# Reading a minibinder interface with a bacterial pleckstrin homology domain

The target, a bacterial Pleckstrin homology domain-containing protein from Bacillaceae (possibly one domain of it): MGLFKSGDNKAKHREHAEEFLFEGEELKGTYGLMVDFVAFTSHRILFVDRSLMSKSRSVVVSIPYSKIEECAIEKTGMFSFSNNIEIATKSKTHELQFLKDSDVMEFYRELTERMCRG

The starting minibinder, 88 residues long: SAVVELMRAPLEYNYRRLKRKYGRRFPLSLEEALALFERFVRIVSAVLPLSPERIAQYFVAFLRKAARRGILRPTDEHLRIYVDRIRD

Folding the sequences together gives this model.
């Protein structure tokens, strides 16, 4: 059912996210980004940040929902090319770049709900 | 090229937004950014059947990522790595 779906759930993204889950952690869904993906779990968001400097280098970022200070969506005008989500933590602000035609509002609602319901 | 001319106006709009947001972290002139875009079009079109609008969307996202990562003057190698990521 599309109404209860969390993310677009491409198989390769789910398979990759499964590698990082701990015992008892549930994968809720994945969203494709322009060149990466982001996953929601029962405890955190996960995303892979792949390097522009090396074809093989990447960083896996985990952010527990309780550690997210703010989530901001950048509203765009007629000529804007992307929808971006900024996720602020105490140490830094992360940016997730979605394609313009992505369901970024679904992502934003899900993230903010998990942040607020805790 | 035809893609550059077709996308010029929206690229200029997004260029101004990037310049405003990142300042010194985004030192490219508009002319330099458009020249880099022309090279990106050539590189990506050789391997992916993307529309002009989609190519421009990826390019602007690339410039934002480069600015955030401290890559002041992106090279063709940076573009090629990025295209590999798109092919996924």
């Amino acid at each position: 059912m599309g109404l209860f779906k969390s993310g677009d759930n491409k198989a390769k993204h789910r398979e990759h996210a499964e590698e990082f889950l701990f015992e008892g952690e549930e994968l809720k869904g994945t969203y494709g980004l322009m060149v990466d993906f982001v996953a929601f779990t029962s405890h955190r968001i996960l995303f892979v940040d792949r390097s522009l400097m090396s074809k093989s280098r990447s960083v896996v970022v985990s952010i527990p929902y309780s550690k997210i200070e703010e989530c901001a969506i950048e509203k765009t005008g007629m000529f804007s090319f992307s929808n971006n989500i900024e996720i602020a933590t105490k140490s830094k602000t992360h940016e997730l770049q979605f394609l313009k035609d992505s369901d970024v509002m679904e992502f934003y609602r899900e993230l903010t709900e998990r942040m607020c319901r805790g | 090229s035809a893609v550059v001319e077709l996308m010029r106006a929206p690229l200029e709009y997004n260029y101004r937004r990037l310049k405003r947001k990142y300042g010194r972290r985004f030192p490219l002139s508009l002319e330099e950014a458009l020249a880099l875009f022309e090279r990106f079009v050539r590189i990506v079109s050789a391997v992916l059947p993307l529309s002009p609008e989609r190519i421009a969307q990826y390019f602007v996202a690339f410039l934002r990522k480069a600015a955030r990562r401290g890559i002041l003057r992106p090279t063709d190698e940076h573009l090629r790595i990025y295209v590999d990521r798109i092919r996924d």

At one side of the site, binder helices 1 and 3 surround a target loop bearing F79 and F81. In the middle, helix 3 crosses target M34, and basic binder side chains meet the target's acidic D36, D49, E74, E86 and E95. At the other side, helix 4 lies along target R50 to K55.

All structures and outcomes here come from computational prediction, and binding has not been measured. Each design carries mutations made on the template, meaning the best binder so far.

## The aromatic loop and the acidic strands

Binder M7 rests against target F81. What does M7W do? The modelled interface is essentially unchanged, and the template keeps methionine. W7 touches the same phenylalanine, so its larger ring seems to find nothing more to hold.

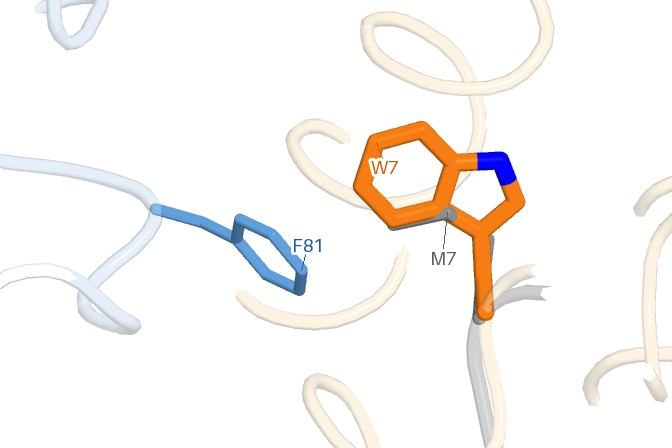
M7W near target F81, with the old side chain gray, the new one orange and the target's residues blue. Here and below, any dashes link polar atoms that lie close in one sampled model; some don't hold up in repeat predictions, and the text doesn't count them.

Binder R54 touches target L99 and pairs with D101, while binder F62 leans on target L52. How does R54K/F62A fare? It is computed to be unfavorable. K54 keeps the leucine contact without the salt bridge, and A62 hardly reaches L52. Either loss could be responsible.

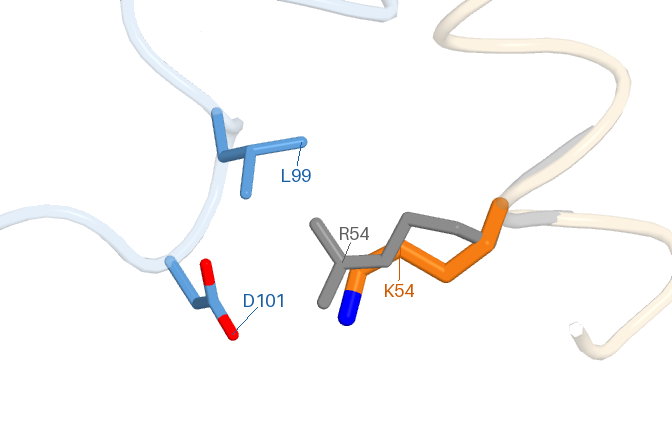
R54K beside target L99 and D101.

Binder R64 forms salt bridges with target E74 and E95, as binder R69 does with target D49. What follows from R64M/R69F? The result is about neutral, so the template stays. M64 meets target Q97, and F69 lies against target D49, R50, S51 and V59. Binder K21 and R68 pick up salt bridges to E95 and D49, respectively, which may help offset those removed.

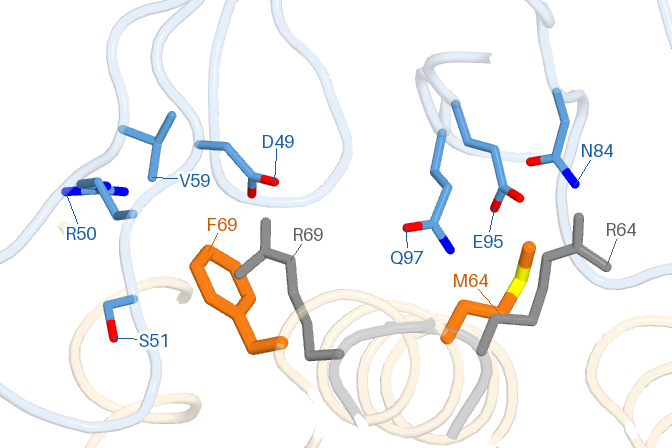
R64M/R69F among target D49, R50, S51, V59, E95 and Q97.

What if binder M7, the neighbor of target F81, is mutated by M7L? The modelled interface holds about level, and the mutation is not kept. L7 has no lasting target contact, suggesting that this position contributes little.

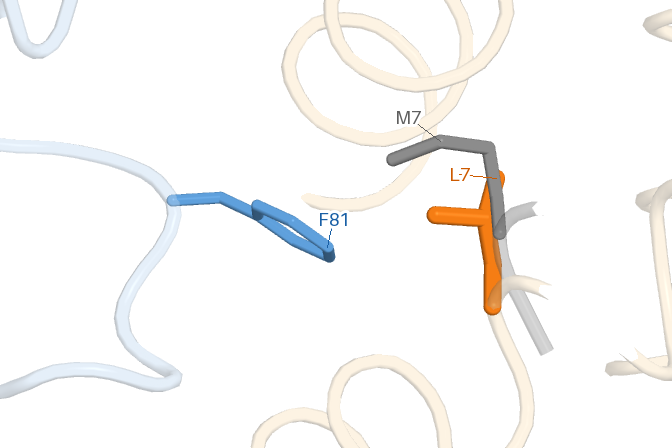
M7L shown with target F81.

## Around target M34 and V35

Binder A61 sits against target M34 and makes a backbone hydrogen bond to Q97. Terminal binder D88 has a backbone hydrogen bond to target K12 and a salt bridge to R50. What is the effect of A61R/D88E? The modelled interface deteriorates sharply. The binder can no longer be placed reliably, so its contacts cannot be read. Crowding by arginine is plausible, though the mutations are not separated.

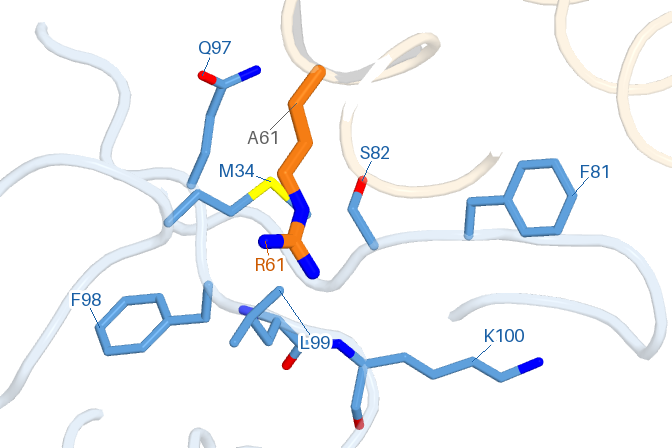
A61R laid onto the template's pose, with target M34, F81, Q97 and L99.

Binder Y22 only grazes target E95, whereas binder Y82 nestles against target V35 and L52. Where does Y22R/Y82N lead? This design is computed to be unfavorable. Neither new residue keeps a steady hold on the target, and binder R68 loses its salt bridge to E95. Lost aromatic packing could explain this, as could a disturbance around position 22.

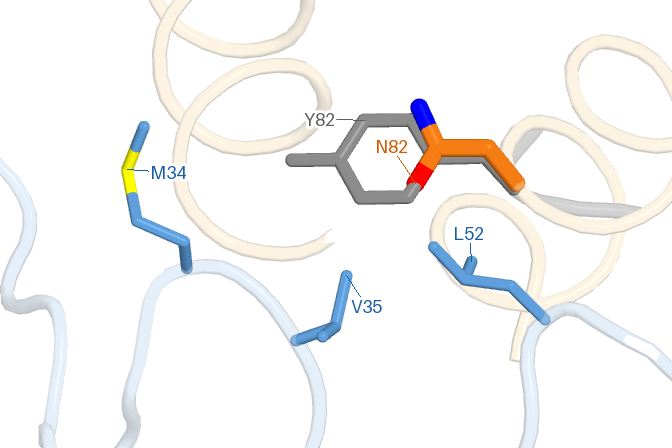
Y82N near target M34, V35 and L52.

How does the spot where binder A61 meets target M34 and Q97 respond to A61T alone? The modelled interface deteriorates. T61 touches both residues, but the backbone hydrogen bond is gone. A branched side chain probably holds the helix too far away for that bond.

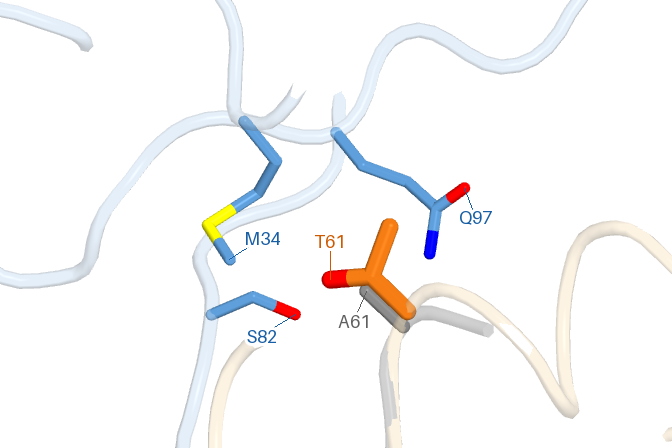
A61T with target M34, S82 and Q97.

## Target E74 and the neighboring loop

Binder R17, on helix 1, forms a salt bridge with target E74. What comes of R17H? The mutation is computed to be favorable, and this design becomes the template. H17 hydrogen-bonds to E74, binder Y13 and N14 now touch target S80, and N14 adds a hydrogen bond to the backbone of target F81. The shorter side chain may let helix 1 settle against the loop, gaining more than the salt bridge supplied.

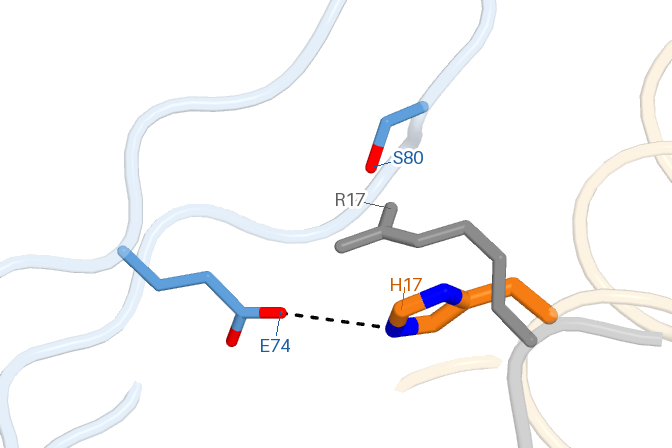
R17H beside target E74 and S80.

Binder A56 contacts target F81 from helix 3. What happens with A56Q? The modelled interface deteriorates greatly. Q56 finds no stable partner, binder M7 leaves F81, and binder Y13 and N14 leave target S80. Alanine's methyl group apparently fits beside the ring in a way a long polar chain cannot.

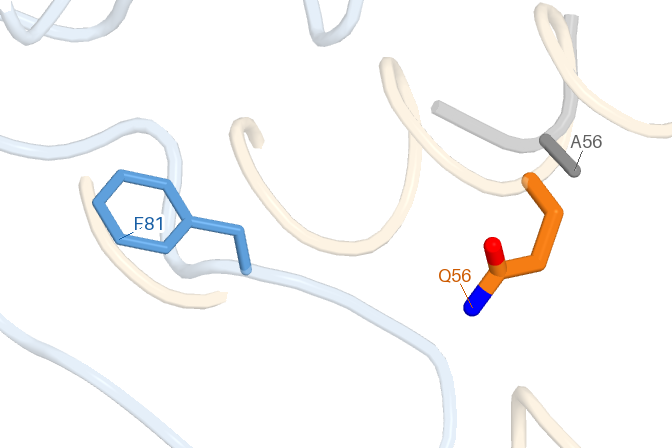
A56Q next to target F81.

## The target's L52 loop and E95 strand

Binder R85 lies against target V35, R50 and K55 and hydrogen-bonds to the backbone of target S51, S54, K55 and R57. What does R85K bring? It is computed to be unfavorable. K85 touches V35, R50 and S51, but only the S51 hydrogen bond survives. Lysine likely keeps the cost of a positive charge near R50 while losing most of the compensating bonds.

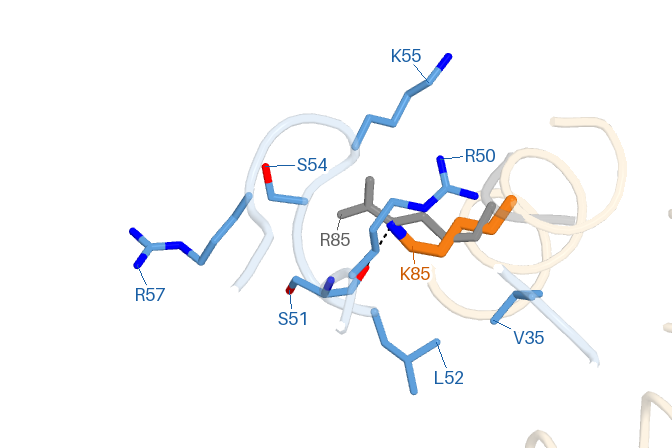
R85K among target V35, R50, S51, S54, K55 and R57.

Binder R68 lies along target E95, pairs with its charge and hydrogen-bonds to the backbone of target T93. How does R68K compare? Here the modelled interface deteriorates. K68 scarcely reaches either residue, which suggests that arginine's length and broad hydrogen-bonding tip matter beyond its charge.

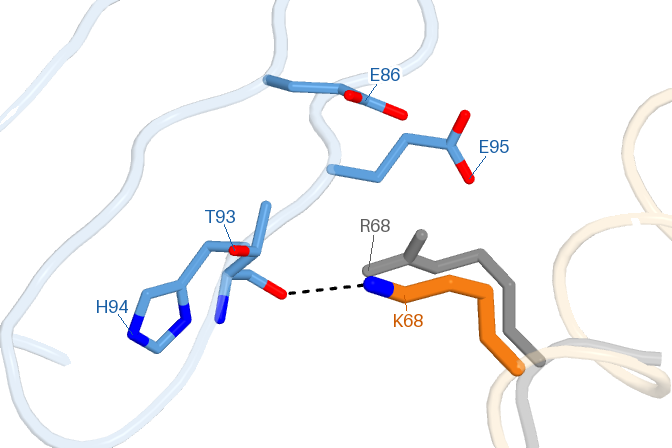
R68K with target E86, T93, H94 and E95.

In this template, binder Y58 touches target M34 and hydrogen-bonds to its backbone, while binder Y82 contacts target L52. What about Y58F/Y82R? The pair is computed to be strongly unfavorable, and no dependable arrangement of the complex emerges. Removing a hydroxyl and putting a charge beside leucine could both hurt, but there are no contacts to check this against.

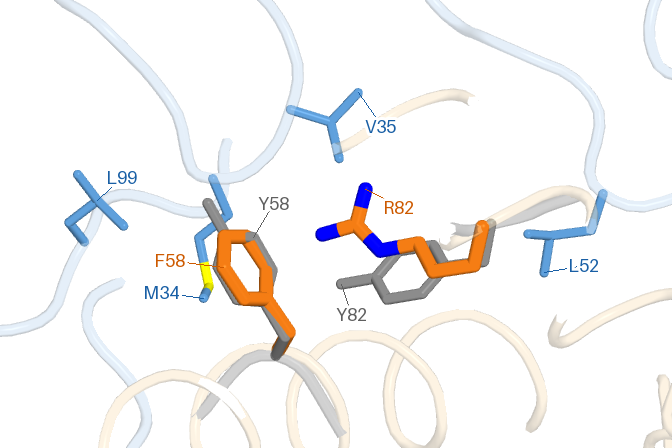
Y58F/Y82R laid onto the template's pose, with target M34, V35, L52 and L99.

Binder A66 just brushes target L52, and binder I81 spans target L52 to K55. Which way does A66V/I81E move the design? The modelled interface deteriorates. V66 gains contact with L52 as binder F62 loses it, and E81 retains only L52 and K55. Binder R85 also loses its bonds to target S54 and K55. Valine's bulk or glutamate's charge may unsettle the fit along this loop.

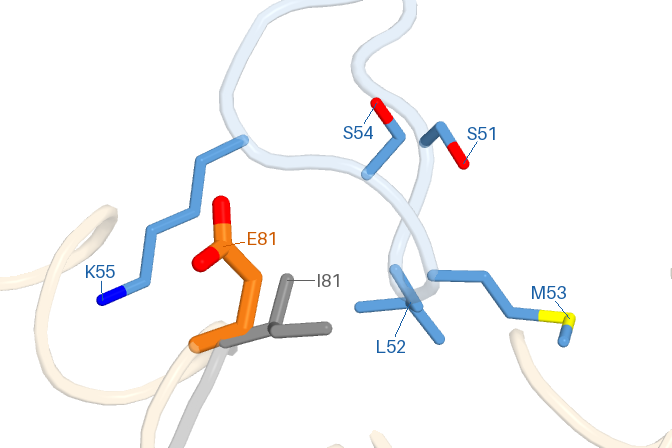
I81E along target S51, L52, M53, S54 and K55.

## The face of binder helix 3

Binder A61 still adjoins target M34 and bonds to Q97. What does A61L make of this position? The mutation is computed to be unfavorable. L61 touches target M34 and L99, but the Q97 hydrogen bond disappears, as does that between binder H17 and target E74. As with threonine, extra bulk seems to prevent a close approach.

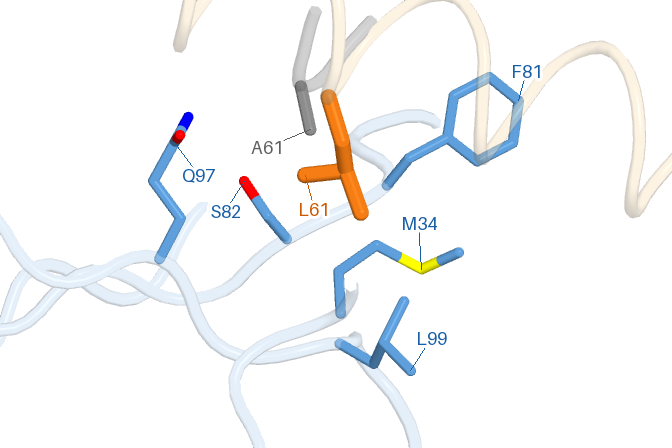
A61L amid target M34, F81, S82, Q97 and L99.

Binder Y58 and A61 both contact target M34. What results from Y58F/A61L? The modelled interface deteriorates severely. F58 touches target M34 and V35, and L61 touches target M34 and Q97, but neither position keeps its hydrogen bond. Since A61L alone costs less, removing the tyrosine hydroxyl probably adds a penalty, at least alongside leucine.

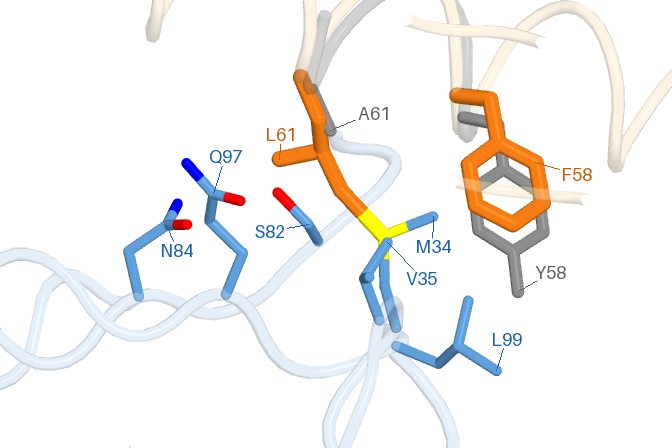
Y58F/A61L with target M34, V35, Q97 and L99.

Binder A56 rests on target F81, so how does A56K play out? It is computed to be unfavorable. K56 makes no persistent contact, binder M7 and P10 lose F81, and binder Y13 loses target S80. Together with the glutamine result, this points to a site suited to a small nonpolar residue.

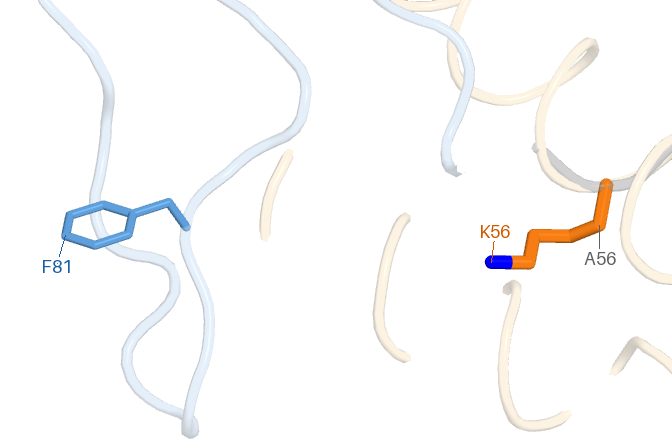
A56K beside target F81.

## The charged patches at target E95 and R50

Binder R64 pairs with target E74 and E95, while binder R85 bonds to the target backbone near R50. What is the outcome of R64E/R85M? The modelled interface improves, and both mutations enter the template. E64 hydrogen-bonds to target N84 and Q97 despite the nearby negative charges, and binder K21 gains a salt bridge to E95. M85 lies against target V35, R50, S51 and L52. Unlike lysine, methionine removes the repulsion with R50, which may repay the lost backbone bonds. Neither mutation can be credited alone.

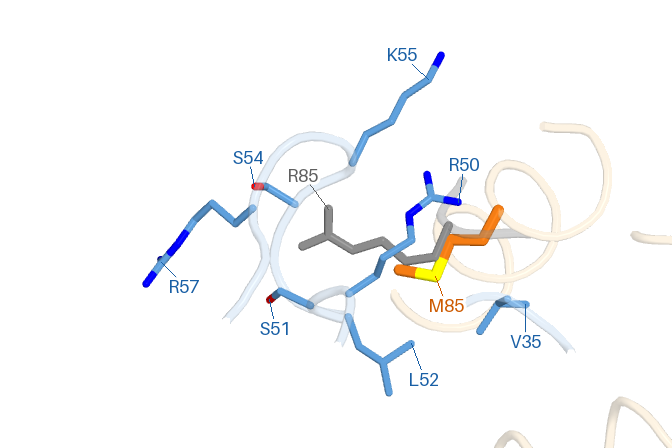
R85M among target V35, R50, S51, L52 and K55.

Binder Y22 has only a glancing contact with target E95. What does Y22R do by itself? It is computed to be highly unfavorable, and the template keeps tyrosine. R22 forms a salt bridge with E95, but binder K21 loses target E86, and binder N14 loses its contact with target S80 and its bond to F81. The new pairing may pull helix 1 out of position, or tyrosine may support the binder's own fold.

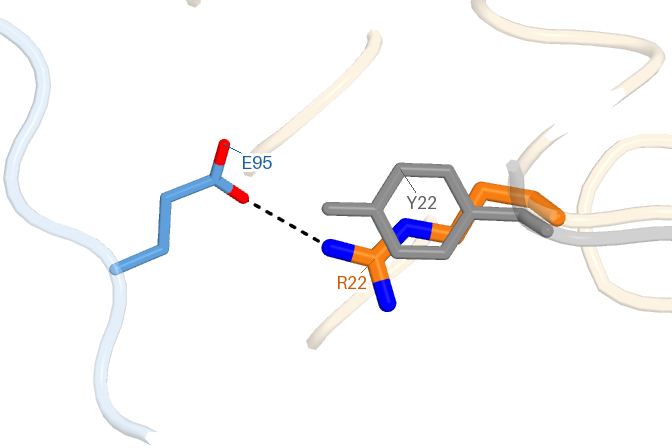
Y22R near target E95.

## The whole interface

The best design carries R17H/R64E/R85M. Its interface is confidently predicted and is computed to be far more favorable than the starting one.

Its sequence: SAVVELMRAPLEYNYRHLKRKYGRRFPLSLEEALALFERFVRIVSAVLPLSPERIAQYFVAFLEKAARRGILRPTDEHLRIYVDMIRD

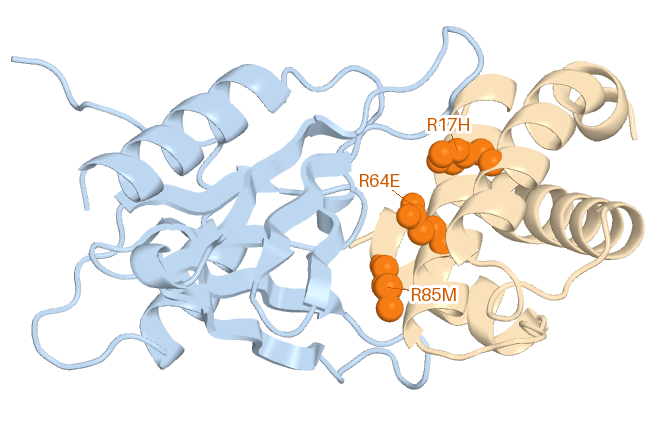
The final complex, with the target pale blue, the binder pale orange and the R17H/R64E/R85M side chains as orange spheres.

The predictions favor a binder that fits closely around target F81, M34 and L52. Binder P10, Y13, N14 and V60 line the aromatic loop, while alanines at 56 and 61 appear to let helix 3 come close. Histidine is preferred to arginine at binder position 17, although it has no steady target contact in the final model. Binder Y58, F62, I81 and Y82 supply aromatic and nonpolar packing, with their importance inferred from paired mutations.

Among polar contacts, the favored binder keeps K21, R54 and K65 facing target acids, and arginine at 68 reaching the target backbone. Glutamate at 64 and methionine at 85 are favored together, and position 7 tolerates both hydrophobic replacements tried. The predictions argue against larger residues at 56 or 61, lysine at 68 or 85, and arginine at 22. On this target, they tend to reward a close fit and backbone hydrogen bonds more than simple matching of opposite charges.